# Side-chain swaps in a minibinder against an archaeal OB-fold protein

The target is an Ssb-like OB-fold protein from Candidatus Pacearchaeota, annotated as a single-stranded DNA binding protein. The sequence used here may represent one domain of it.

Target sequence: MKVAELKAGEGKVDVVVTIKSKEEPRSMIKFGKELVLCNAVAEDDSGEIKLTLWNADATRVSKGDKVHITNGYVSEFQGERQLTAGKFGKIEVLEEAEE

The binder is a helical miniprotein of 85 residues.

Starting sequence: SNYDFNSKAGRLFYLNFLVDGVAYLVVGEVKREKDRLENIKLLKDILEDIKSPRVYNALKEVYGKKKTEELKKLTEDRISKLENQ

Computed backbone of the complex, before any changes:
Amino acid sequence: MKVAELKAGEGKVDVVVTIKSKEEPRSMIKFGKELVLCNAVAEDDSGEIKLTLWNADATRVSKGDKVHITNGYVSEFQGERQLTAGKFGKIEVLEEAEE
Amino acid sequence: SNYDFNSKAGRLFYLNFLVDGVAYLVVGEVKREKDRLENIKLLKDILEDIKSPRVYNALKEVYGKKKTEELKKLTEDRISKLENQ
């Protein structure tokens, strides 16, 4: 799949993307849990999409990494698509950014 | 780390957190019973927050009524699916 093909409401997303940018992780204590999230921009040769990184993914995935997202979901907020791998999906780092 | 619902920025952050959180929880096969039960509980807690008047009205204002109802239904449907698994 390509980033430009993704639509809001689409599940079982399977894409290979590069992390173009990444914000500082934020934490929230809610629903009896500490949840970490980090907003990133993911891209391929077709376009860009906002990517939300959760919990351990928020710290182990870095700007410039090439990642394979399996079983992701695309939502929309304020007219912008946003992708996440899902709790029961995967983000696999294929190529780490050069330091 | 704590959102401030009285500020526009804090409110938008929290509302997007709910939308993203539902997206994070609604996909994928849940194989372990412990994970299934935890996911059901978390989704129910999220649903109750979405249904609260303060949050629901804020979602409608920013996200629109139709999309707010779709988010609620998506959450309800996932809970039902996990409960009937």
């Amino acid at each position: 799949m390509k980033v430009a093909e993704l639509k809001a409401g689409e599940g079982k997303v399977d894409v290979v993307v590069t992390i173009k940018s990444k914000e500082e992780p934020r934490s929230m204590i809610k629903f009896g849990k500490e949840l970490v999230l980090c907003n990133a921009v993911a891209e391929d040769d077709s376009g860009e999409i906002k990517l939300t990184l959760w919990n351990a993914d928020a710290t182990r995935v870095s700007k410039g990494d090439k990642v394979h997202i399996t079983n992701g979901y695309v939502s929309e907020f304020q007219g912008e698509r946003q992708l996440t791998a899902g709790k029961f999906g995967k983000i696999e780092v294929l190529e780490e950014a050069e330091e | 780390s704590n959102y401030d619902f009285n500020s526009k920025a804090g409110r938008l952050f929290y509302l997007n957190f709910l939308v993203d959180g539902v997206a994070y929880l609604v996909v994928g096969e849940v194989k372990r019973e412990k994970d299934r039960l935890e996911n059901i509980k978390l989704l129910k807690d999220i649903l109750e927050d979405i249904k609260s008047p303060r949050v629901y009205n804020a979602l409608k204002e920013v996200y629109g009524k139709k999309k707010t109802e779709e988010l609620k239904k998506l959450t309800e449907d996932r809970i039902s699916k996990l409960e009937n698994q």

The site lies across the target's strands and adjoining loops. It presents the aromatic side chains Phe31, Trp54, Tyr73, Phe77 and Phe88, the aliphatic Met28, Leu35 and Leu37, and the polar Asn39, Thr52 and Gln82, along with positive charges from Arg26, Lys30, Lys33 and Lys87. The starting binder meets this surface mainly through helix 1, with further contacts from its loops and three other helices.

All structures and binding outcomes described here come from computation, and none has been measured. Each design applies one or two swaps to the best design so far and is compared with it.

## Y24R

Replacing binder Tyr24 with arginine is expected to hurt greatly. In the starting design, this helix 1 tyrosine lies against target Trp54, Gly86 and Lys87, and its backbone hydrogen-bonds to that of Lys87. The variant cannot be placed reliably on the target, so its contacts are unknown. Plausibly, a flexible cation beside a lysine is a poor substitute for an aromatic ring. Tyr24 stays.

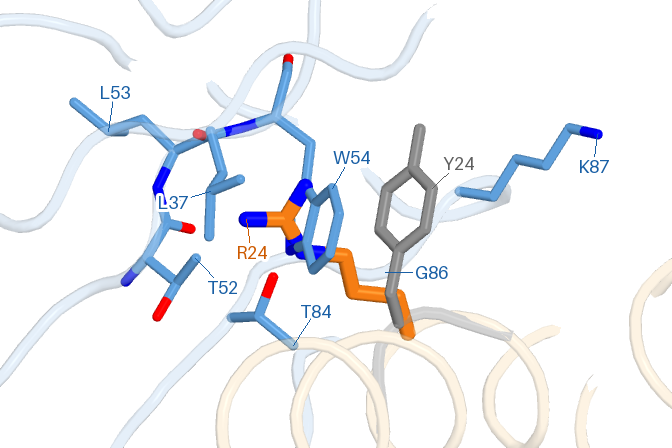
Y24R laid onto the earlier design's pose near target Trp54, Gly86 and Lys87, with the old side chain gray, the new one orange and target residues blue. These views use one predicted model apiece and draw its polar contacts as dashes; some don't hold up in repeat predictions, and the text doesn't count them.

## N39T

With N39T in the binder's helix 2, the modelled interface improves. Threonine touches target Phe88, as asparagine did. Elsewhere, binder Glu38 gains a salt bridge to target Lys87 and binder Leu42 reaches target Lys33, while binder Tyr14 leaves target Met28. The threonine methyl group may suit the aromatic neighbour better than an amide, though the benefit could also be indirect. The swap is carried forward.

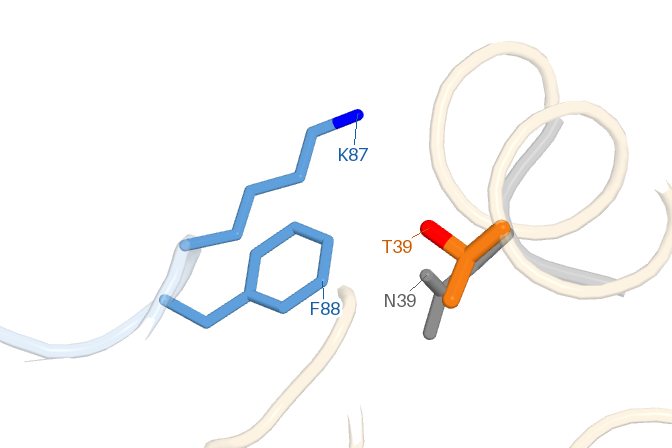
N39T beside target Lys87 and Phe88.

## L15I + E29V

The design carrying L15I + E29V ranks worse. Binder position 15, in helix 1, still meets target Phe77, and loop position 29 only grazes target Phe88 before and after. Contacts are lost between binder Val62 and target Gln78, and between binder Leu74 and target Tyr73. Either β-branched replacement might shift the binder's own packing, but their effects cannot be separated. Neither is kept.

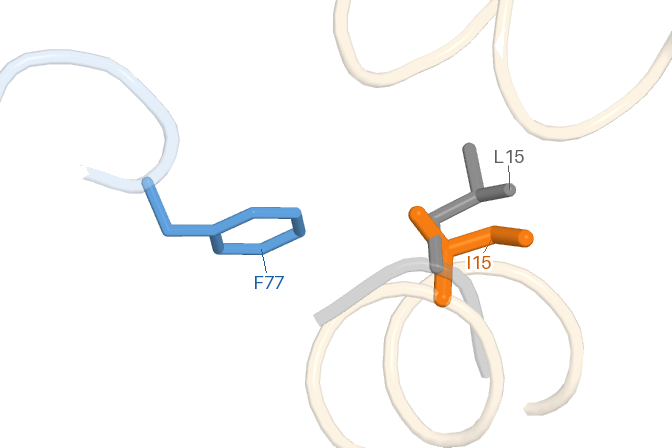
L15I beside target Phe77.

## N16I + L18F

For N16I + L18F, the predicted effect is strongly negative. In helix 1, binder Asn16 rests on target Phe77 and hydrogen-bonds to target Gln82, whereas binder Leu18 hardly reaches target Phe31. No dependable binding arrangement emerges for the variant. Isoleucine cannot make the side-chain hydrogen bond and phenylalanine adds bulk, so either could be responsible. Both swaps are dropped.

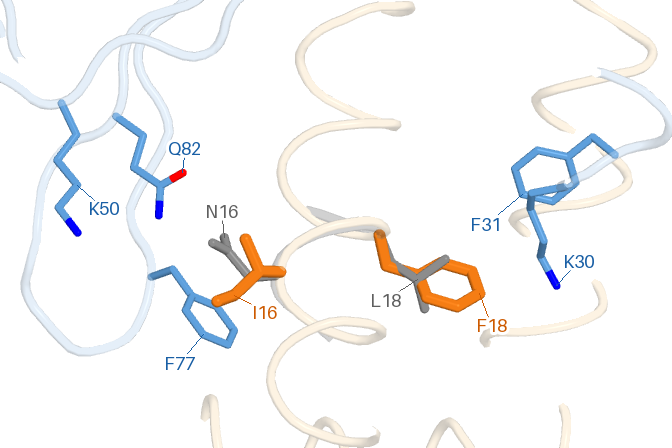
N16I + L18F with target Lys30, Phe31, Phe77 and Gln82.

## L42E

The helix 2 swap L42E is predicted to boost binding. Leucine merely touched target Lys33, whereas glutamate forms salt bridges with target Lys33 and Lys87 and lies against Phe31. Binder Asp45 also pairs with target Lys30, and binder Thr39 hydrogen-bonds to target Lys87. In helix 1, Tyr14 shifts its packing from target Lys30 to Met28, and Phe17 loses target Phe31. An acid probably complements this lysine-rich patch, at least in the present sequence context. L42E joins N39T in the best design so far.

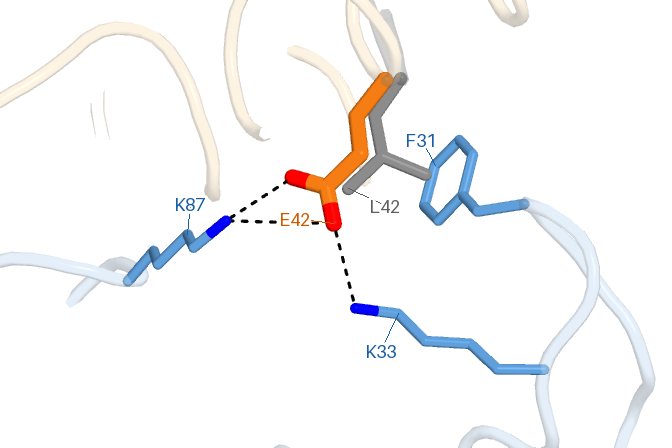
L42E among target Phe31, Lys33 and Lys87.

## D20R + G21L

Together, D20R + G21L in helix 1 have a positive predicted effect. Binder Asp20 hydrogen-bonded to target Thr52 and Gln82. The longer arginine bonds to target Asn39 and Thr52 while lying along Thr52 and Gln82. Binder Gly21 scarcely reached target Trp54, but leucine contacts target Phe31, Leu35 and Trp54, apparently filling a hydrophobic space with a residue that also favors helices. The bond from binder Thr39 to target Lys87 is lost. Neither swap can be credited alone, and both are carried forward.

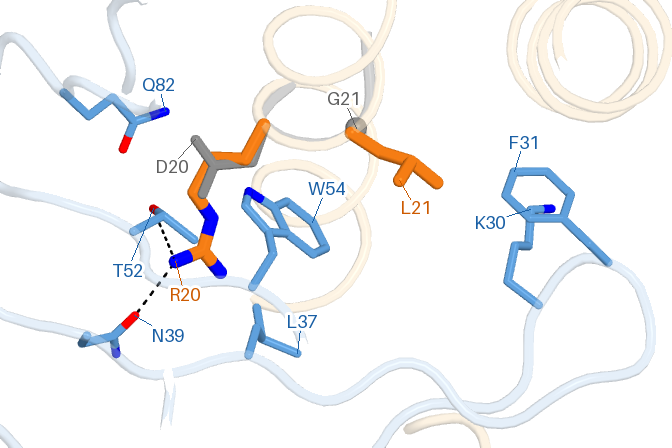
D20R + G21L with target Phe31, Asn39, Thr52, Trp54 and Gln82.

## L74V

Shortening binder Leu74 to valine leaves the ranking about the same. The leucine reaches from helix 4 to target Tyr73, which valine only brushes. This contact seems dispensable, perhaps because binder Ala23, Val26 and Val27 also cover that ring. Leucine is retained.

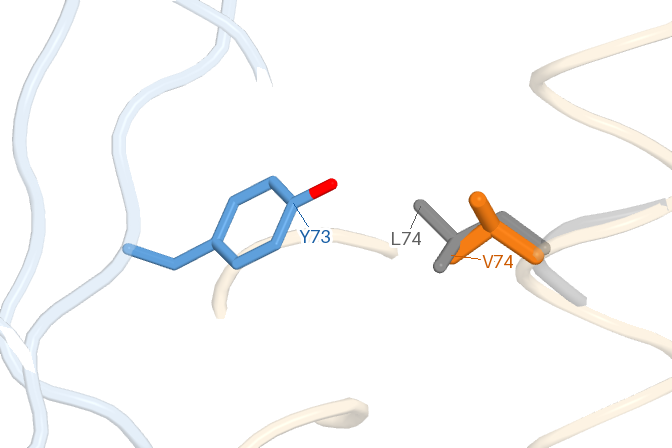
L74V beside target Tyr73.

## V30M

V30M is expected to make little difference. Either side chain at this binder loop position sits against target Phe88. With methionine, binder Leu21 loses target Leu35 and binder Thr39 loses Phe88, without an evident net cost. The position appears to accept a longer hydrophobic residue but gain nothing from it, and the swap is not adopted.

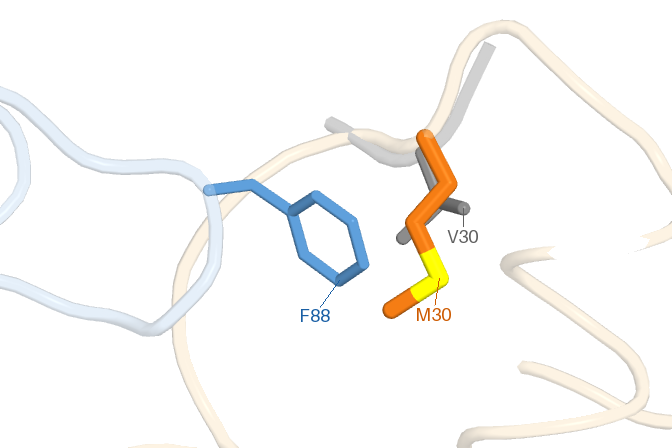
V30M beside target Phe88.

## R20P

The modelled interface deteriorates with R20P. Proline touches target Trp54 but gives up arginine's hydrogen bonds to target Asn39 and Thr52. Other helix 1 contacts go too: Leu12 with target Phe77, Asn16 with target Gln82, and Phe17 with target Lys30. Binder Thr39 regains its bond to target Lys87. Proline lacks a backbone amide hydrogen, so it may distort the helix as well as remove polar contacts. Arg20 stays.

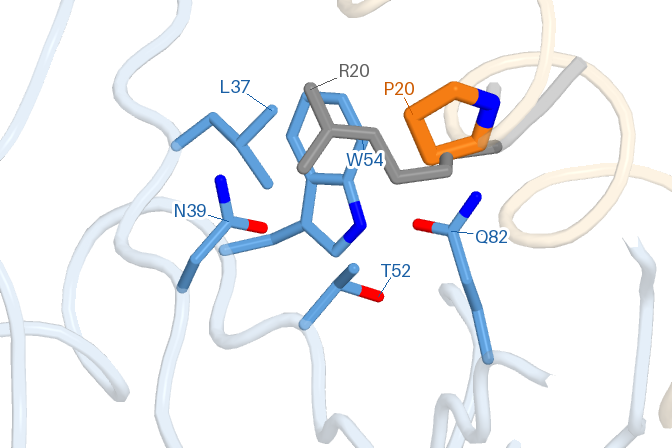
R20P with target Asn39, Thr52, Trp54 and Gln82.

## N16D + L18R

N16D + L18R is predicted to diminish binding sharply. Beforehand, binder Asn16 engages target Phe77 and Gln82, and binder Leu18 lies just within reach of target Lys30. Afterwards, the complex is too uncertain for contacts to be assigned. A carboxylate against an aromatic ring could be costly, as could an arginine near a lysine. Positions 16 and 18 have again changed together, so the cause is unresolved, and the pair is discarded.

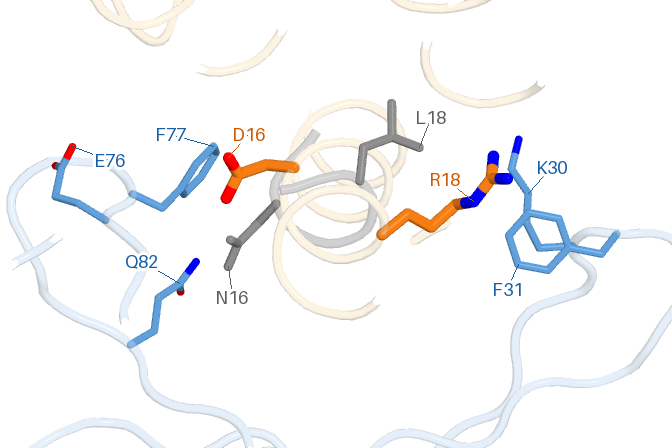
N16D + L18R laid onto the earlier design's pose, near target Lys30, Phe31, Phe77 and Gln82.

## Y3F + P53K

The predicted effect of Y3F + P53K is roughly neutral. At binder loop position 3, phenylalanine keeps tyrosine's contact with target Met28, suggesting that the hydroxyl adds little. Binder position 53, in helix 3, has no consistent contact with the target as either proline or lysine. The best design so far is unchanged.

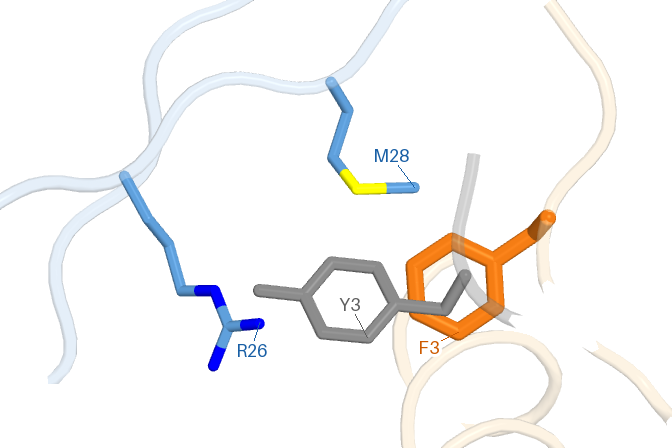
Y3F near target Arg26 and Met28.

## A23K + G28Y

With A23K + G28Y, the design ranks far worse. Lysine in helix 1 still touches target Tyr73, as alanine did. Binder Gly28, in the following loop, skimmed target Asn71 and Phe88, while tyrosine finds no lasting partner.

The surrounding contacts rearrange. Binder Tyr14 trades its hydrogen bond to target Lys30 for packing, binder Phe17 loses that lysine, and binder Thr39 loses target Phe88. Binder Leu18 gains target Phe31, and binder Tyr24 hydrogen-bonds to target Asn55. Crowding at position 23 or the loss of a flexible glycine could underlie these shifts. Neither swap is kept.

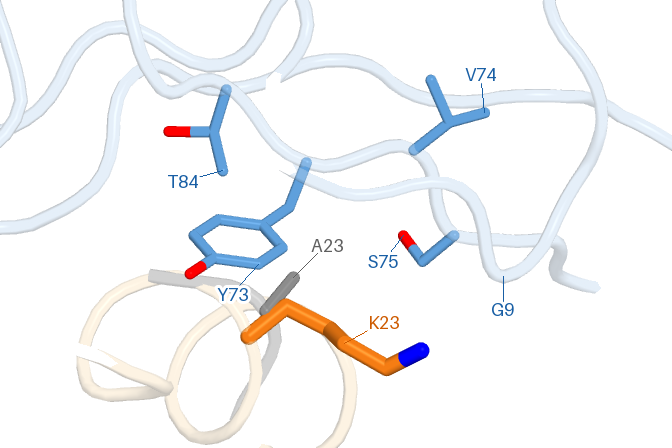
A23K with target Tyr73, Val74, Ser75 and Thr84.

## Y3F

On its own, Y3F leaves predicted binding essentially unchanged. Here the binder's ring loses target Met28 and only lightly touches target Arg26. Since phenylalanine fares similarly with or without the Met28 contact, this loop position is probably peripheral. Tyr3 remains.

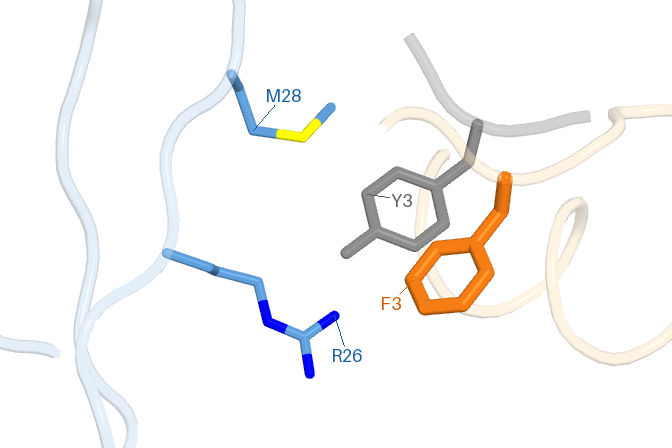
Y3F alongside target Arg26 and Met28.

## R20K + E42L

R20K + E42L ranks about level with the best design so far. Binder Lys20 keeps the hydrogen bond to target Asn39, loses the one to Thr52, and lies against target Thr52, Trp54 and Gln82. Binder Leu42 touches target Phe31 and Lys33 but cannot form glutamate's salt bridges.

Also lost are the bridge from binder Glu38 to target Lys87 and the polar links from binder Tyr14 and Asp45 to target Lys30. Instead, Tyr14 leans on that lysine, and binder Leu18 and Asp49 meet target Phe31. Given the earlier benefit of L42E, this added packing or Lys20 may be compensating. The pair is not adopted.

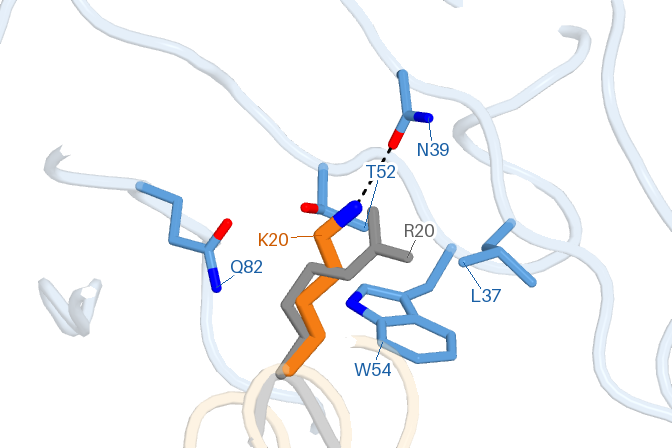
R20K with target Asn39, Thr52, Trp54 and Gln82.

## L15Y + F17L

The helix 1 pair L15Y + F17L is expected neither to help nor to hurt appreciably. Binder Tyr15 maintains the contact with target Phe77. Binder Phe17 spanned target Met28, Lys30, Leu35, Leu37 and Trp54, of which leucine retains Met28 and Trp54.

Other binder residues may make up the difference, as Arg20 reaches target Leu37, Leu21 moves from target Leu35 to Lys30, and Tyr3 bonds to the backbone of target Ile29. Binder Val62 loses target Phe77. Neither swap is carried forward.

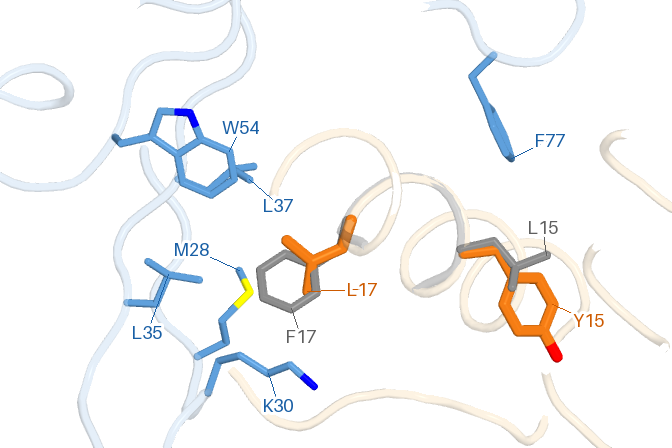
L15Y + F17L with target Met28, Lys30, Leu35, Leu37, Trp54 and Phe77.

## N16E + R20P

Combining N16E + R20P has a negative predicted effect. Binder Glu16 stays on target Phe77 and forms a salt bridge with target Arg26, in place of asparagine's bond to Gln82. Binder Pro20 again touches target Trp54 and forfeits the bonds to target Asn39 and Thr52. As before, binder Phe17 loses target Lys30 and binder Thr39 bonds to target Lys87. R20P alone also ranks worse, so proline is the likely liability, and the new salt bridge does not rescue it. Both swaps are set aside.

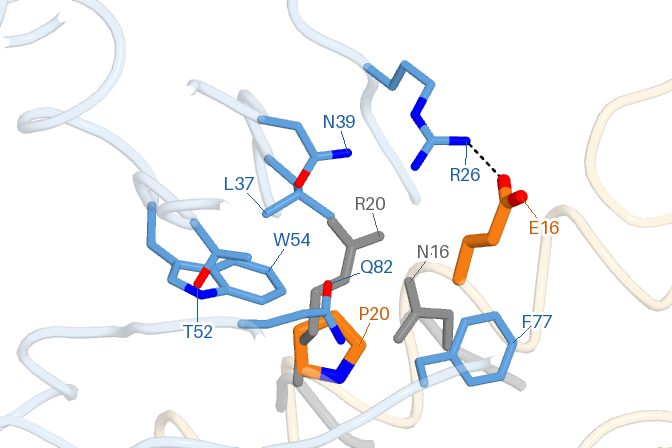
N16E + R20P with target Arg26, Asn39, Thr52, Trp54, Phe77 and Gln82.

## R20Y + L21I

Under R20Y + L21I, the modelled interface deteriorates markedly. Binder Tyr20 hydrogen-bonds to target Asn39 and touches Thr52, Trp54 and Gln82, but lacks arginine's bond to Thr52. Binder Ile21 keeps target Phe31 and Trp54 while losing Leu35. Binder Phe17 also loses Leu35, binder Leu12 leaves target Phe77, and binder Thr39 bonds to target Lys87.

Lysine made the same contacts as this tyrosine in a design that held its rank, so those contacts alone do not explain the drop. The rigid ring or the β-branched isoleucine may fit poorly. The pair is rejected.

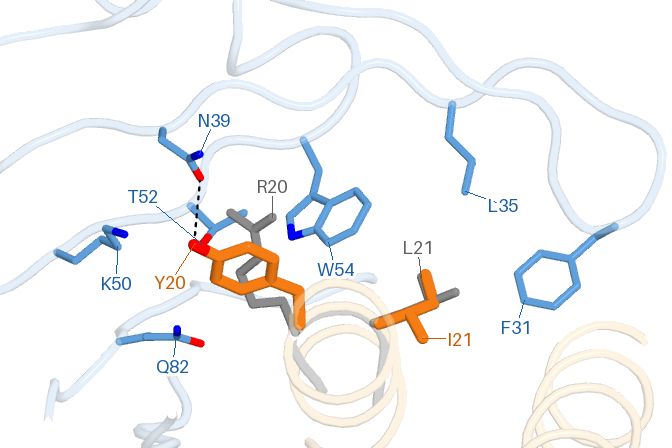
R20Y + L21I with target Phe31, Leu35, Asn39, Thr52, Trp54 and Gln82.

## L15F

Predicted binding holds steady with L15F. Phenylalanine in helix 1 meets target Phe77 just as leucine does, so an aromatic partner seems to offer that ring no particular advantage. Binder Leu15 is retained.

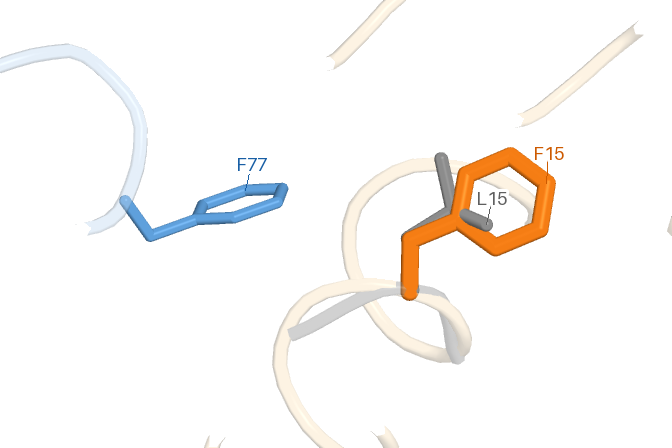
L15F beside target Phe77.

## The final design: D20R + G21L + N39T + L42E

The best design overall carries D20R + G21L + N39T + L42E. It ranks far better than the starting binder, and its interface is predicted with confidence.

Final sequence: SNYDFNSKAGRLFYLNFLVRLVAYLVVGEVKREKDRLETIKELKDILEDIKSPRVYNALKEVYGKKKTEELKKLTEDRISKLENQ

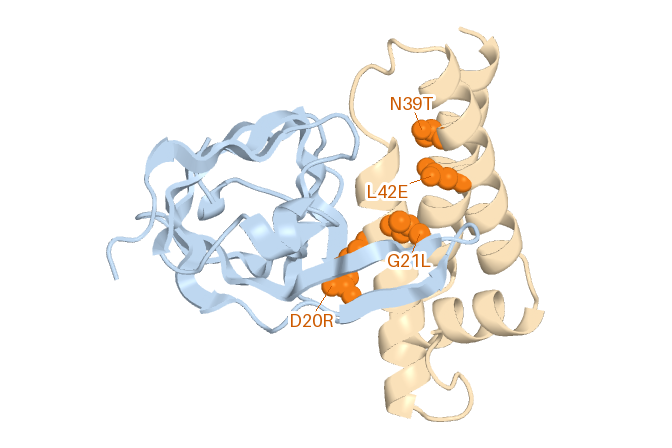
The whole final complex, with the target pale blue, the binder pale orange and the side chains of D20R + G21L + N39T + L42E as orange spheres.

## What this target wants from a binder

The predictions favor an unbroken helix 1 across the target's strands. At its centre, they prefer a long, flexible hydrogen-bond donor at binder position 20, facing target Asn39 and Thr52, together with leucine at 21 against target Phe31, Leu35 and Trp54. Arginine serves at 20, and lysine is tolerated in the one pairing examined. Binder Tyr24, lying on target Trp54 and Lys87, appears especially important. Binder Asn16 and Leu18, and the small Ala23 and Gly28, are best preserved, although that evidence comes from paired swaps.

On helix 2, the predictions favor threonine at 39 beside target Phe88 and glutamate at 42. With binder Glu38, Asp45 and Asp49, this glutamate forms an acidic face opposite target Lys30, Lys33 and Lys87, though leucine at 42 does comparably when accompanied by Lys20. Binder positions 3, 15, 17, 30 and 74 accept some other hydrophobic or aromatic residues without a predicted gain.

The changes to avoid are proline at 20, arginine at 24, and the combinations R20Y + L21I, A23K + G28Y, N16I + L18F, N16D + L18R and, less severely, L15I + E29V.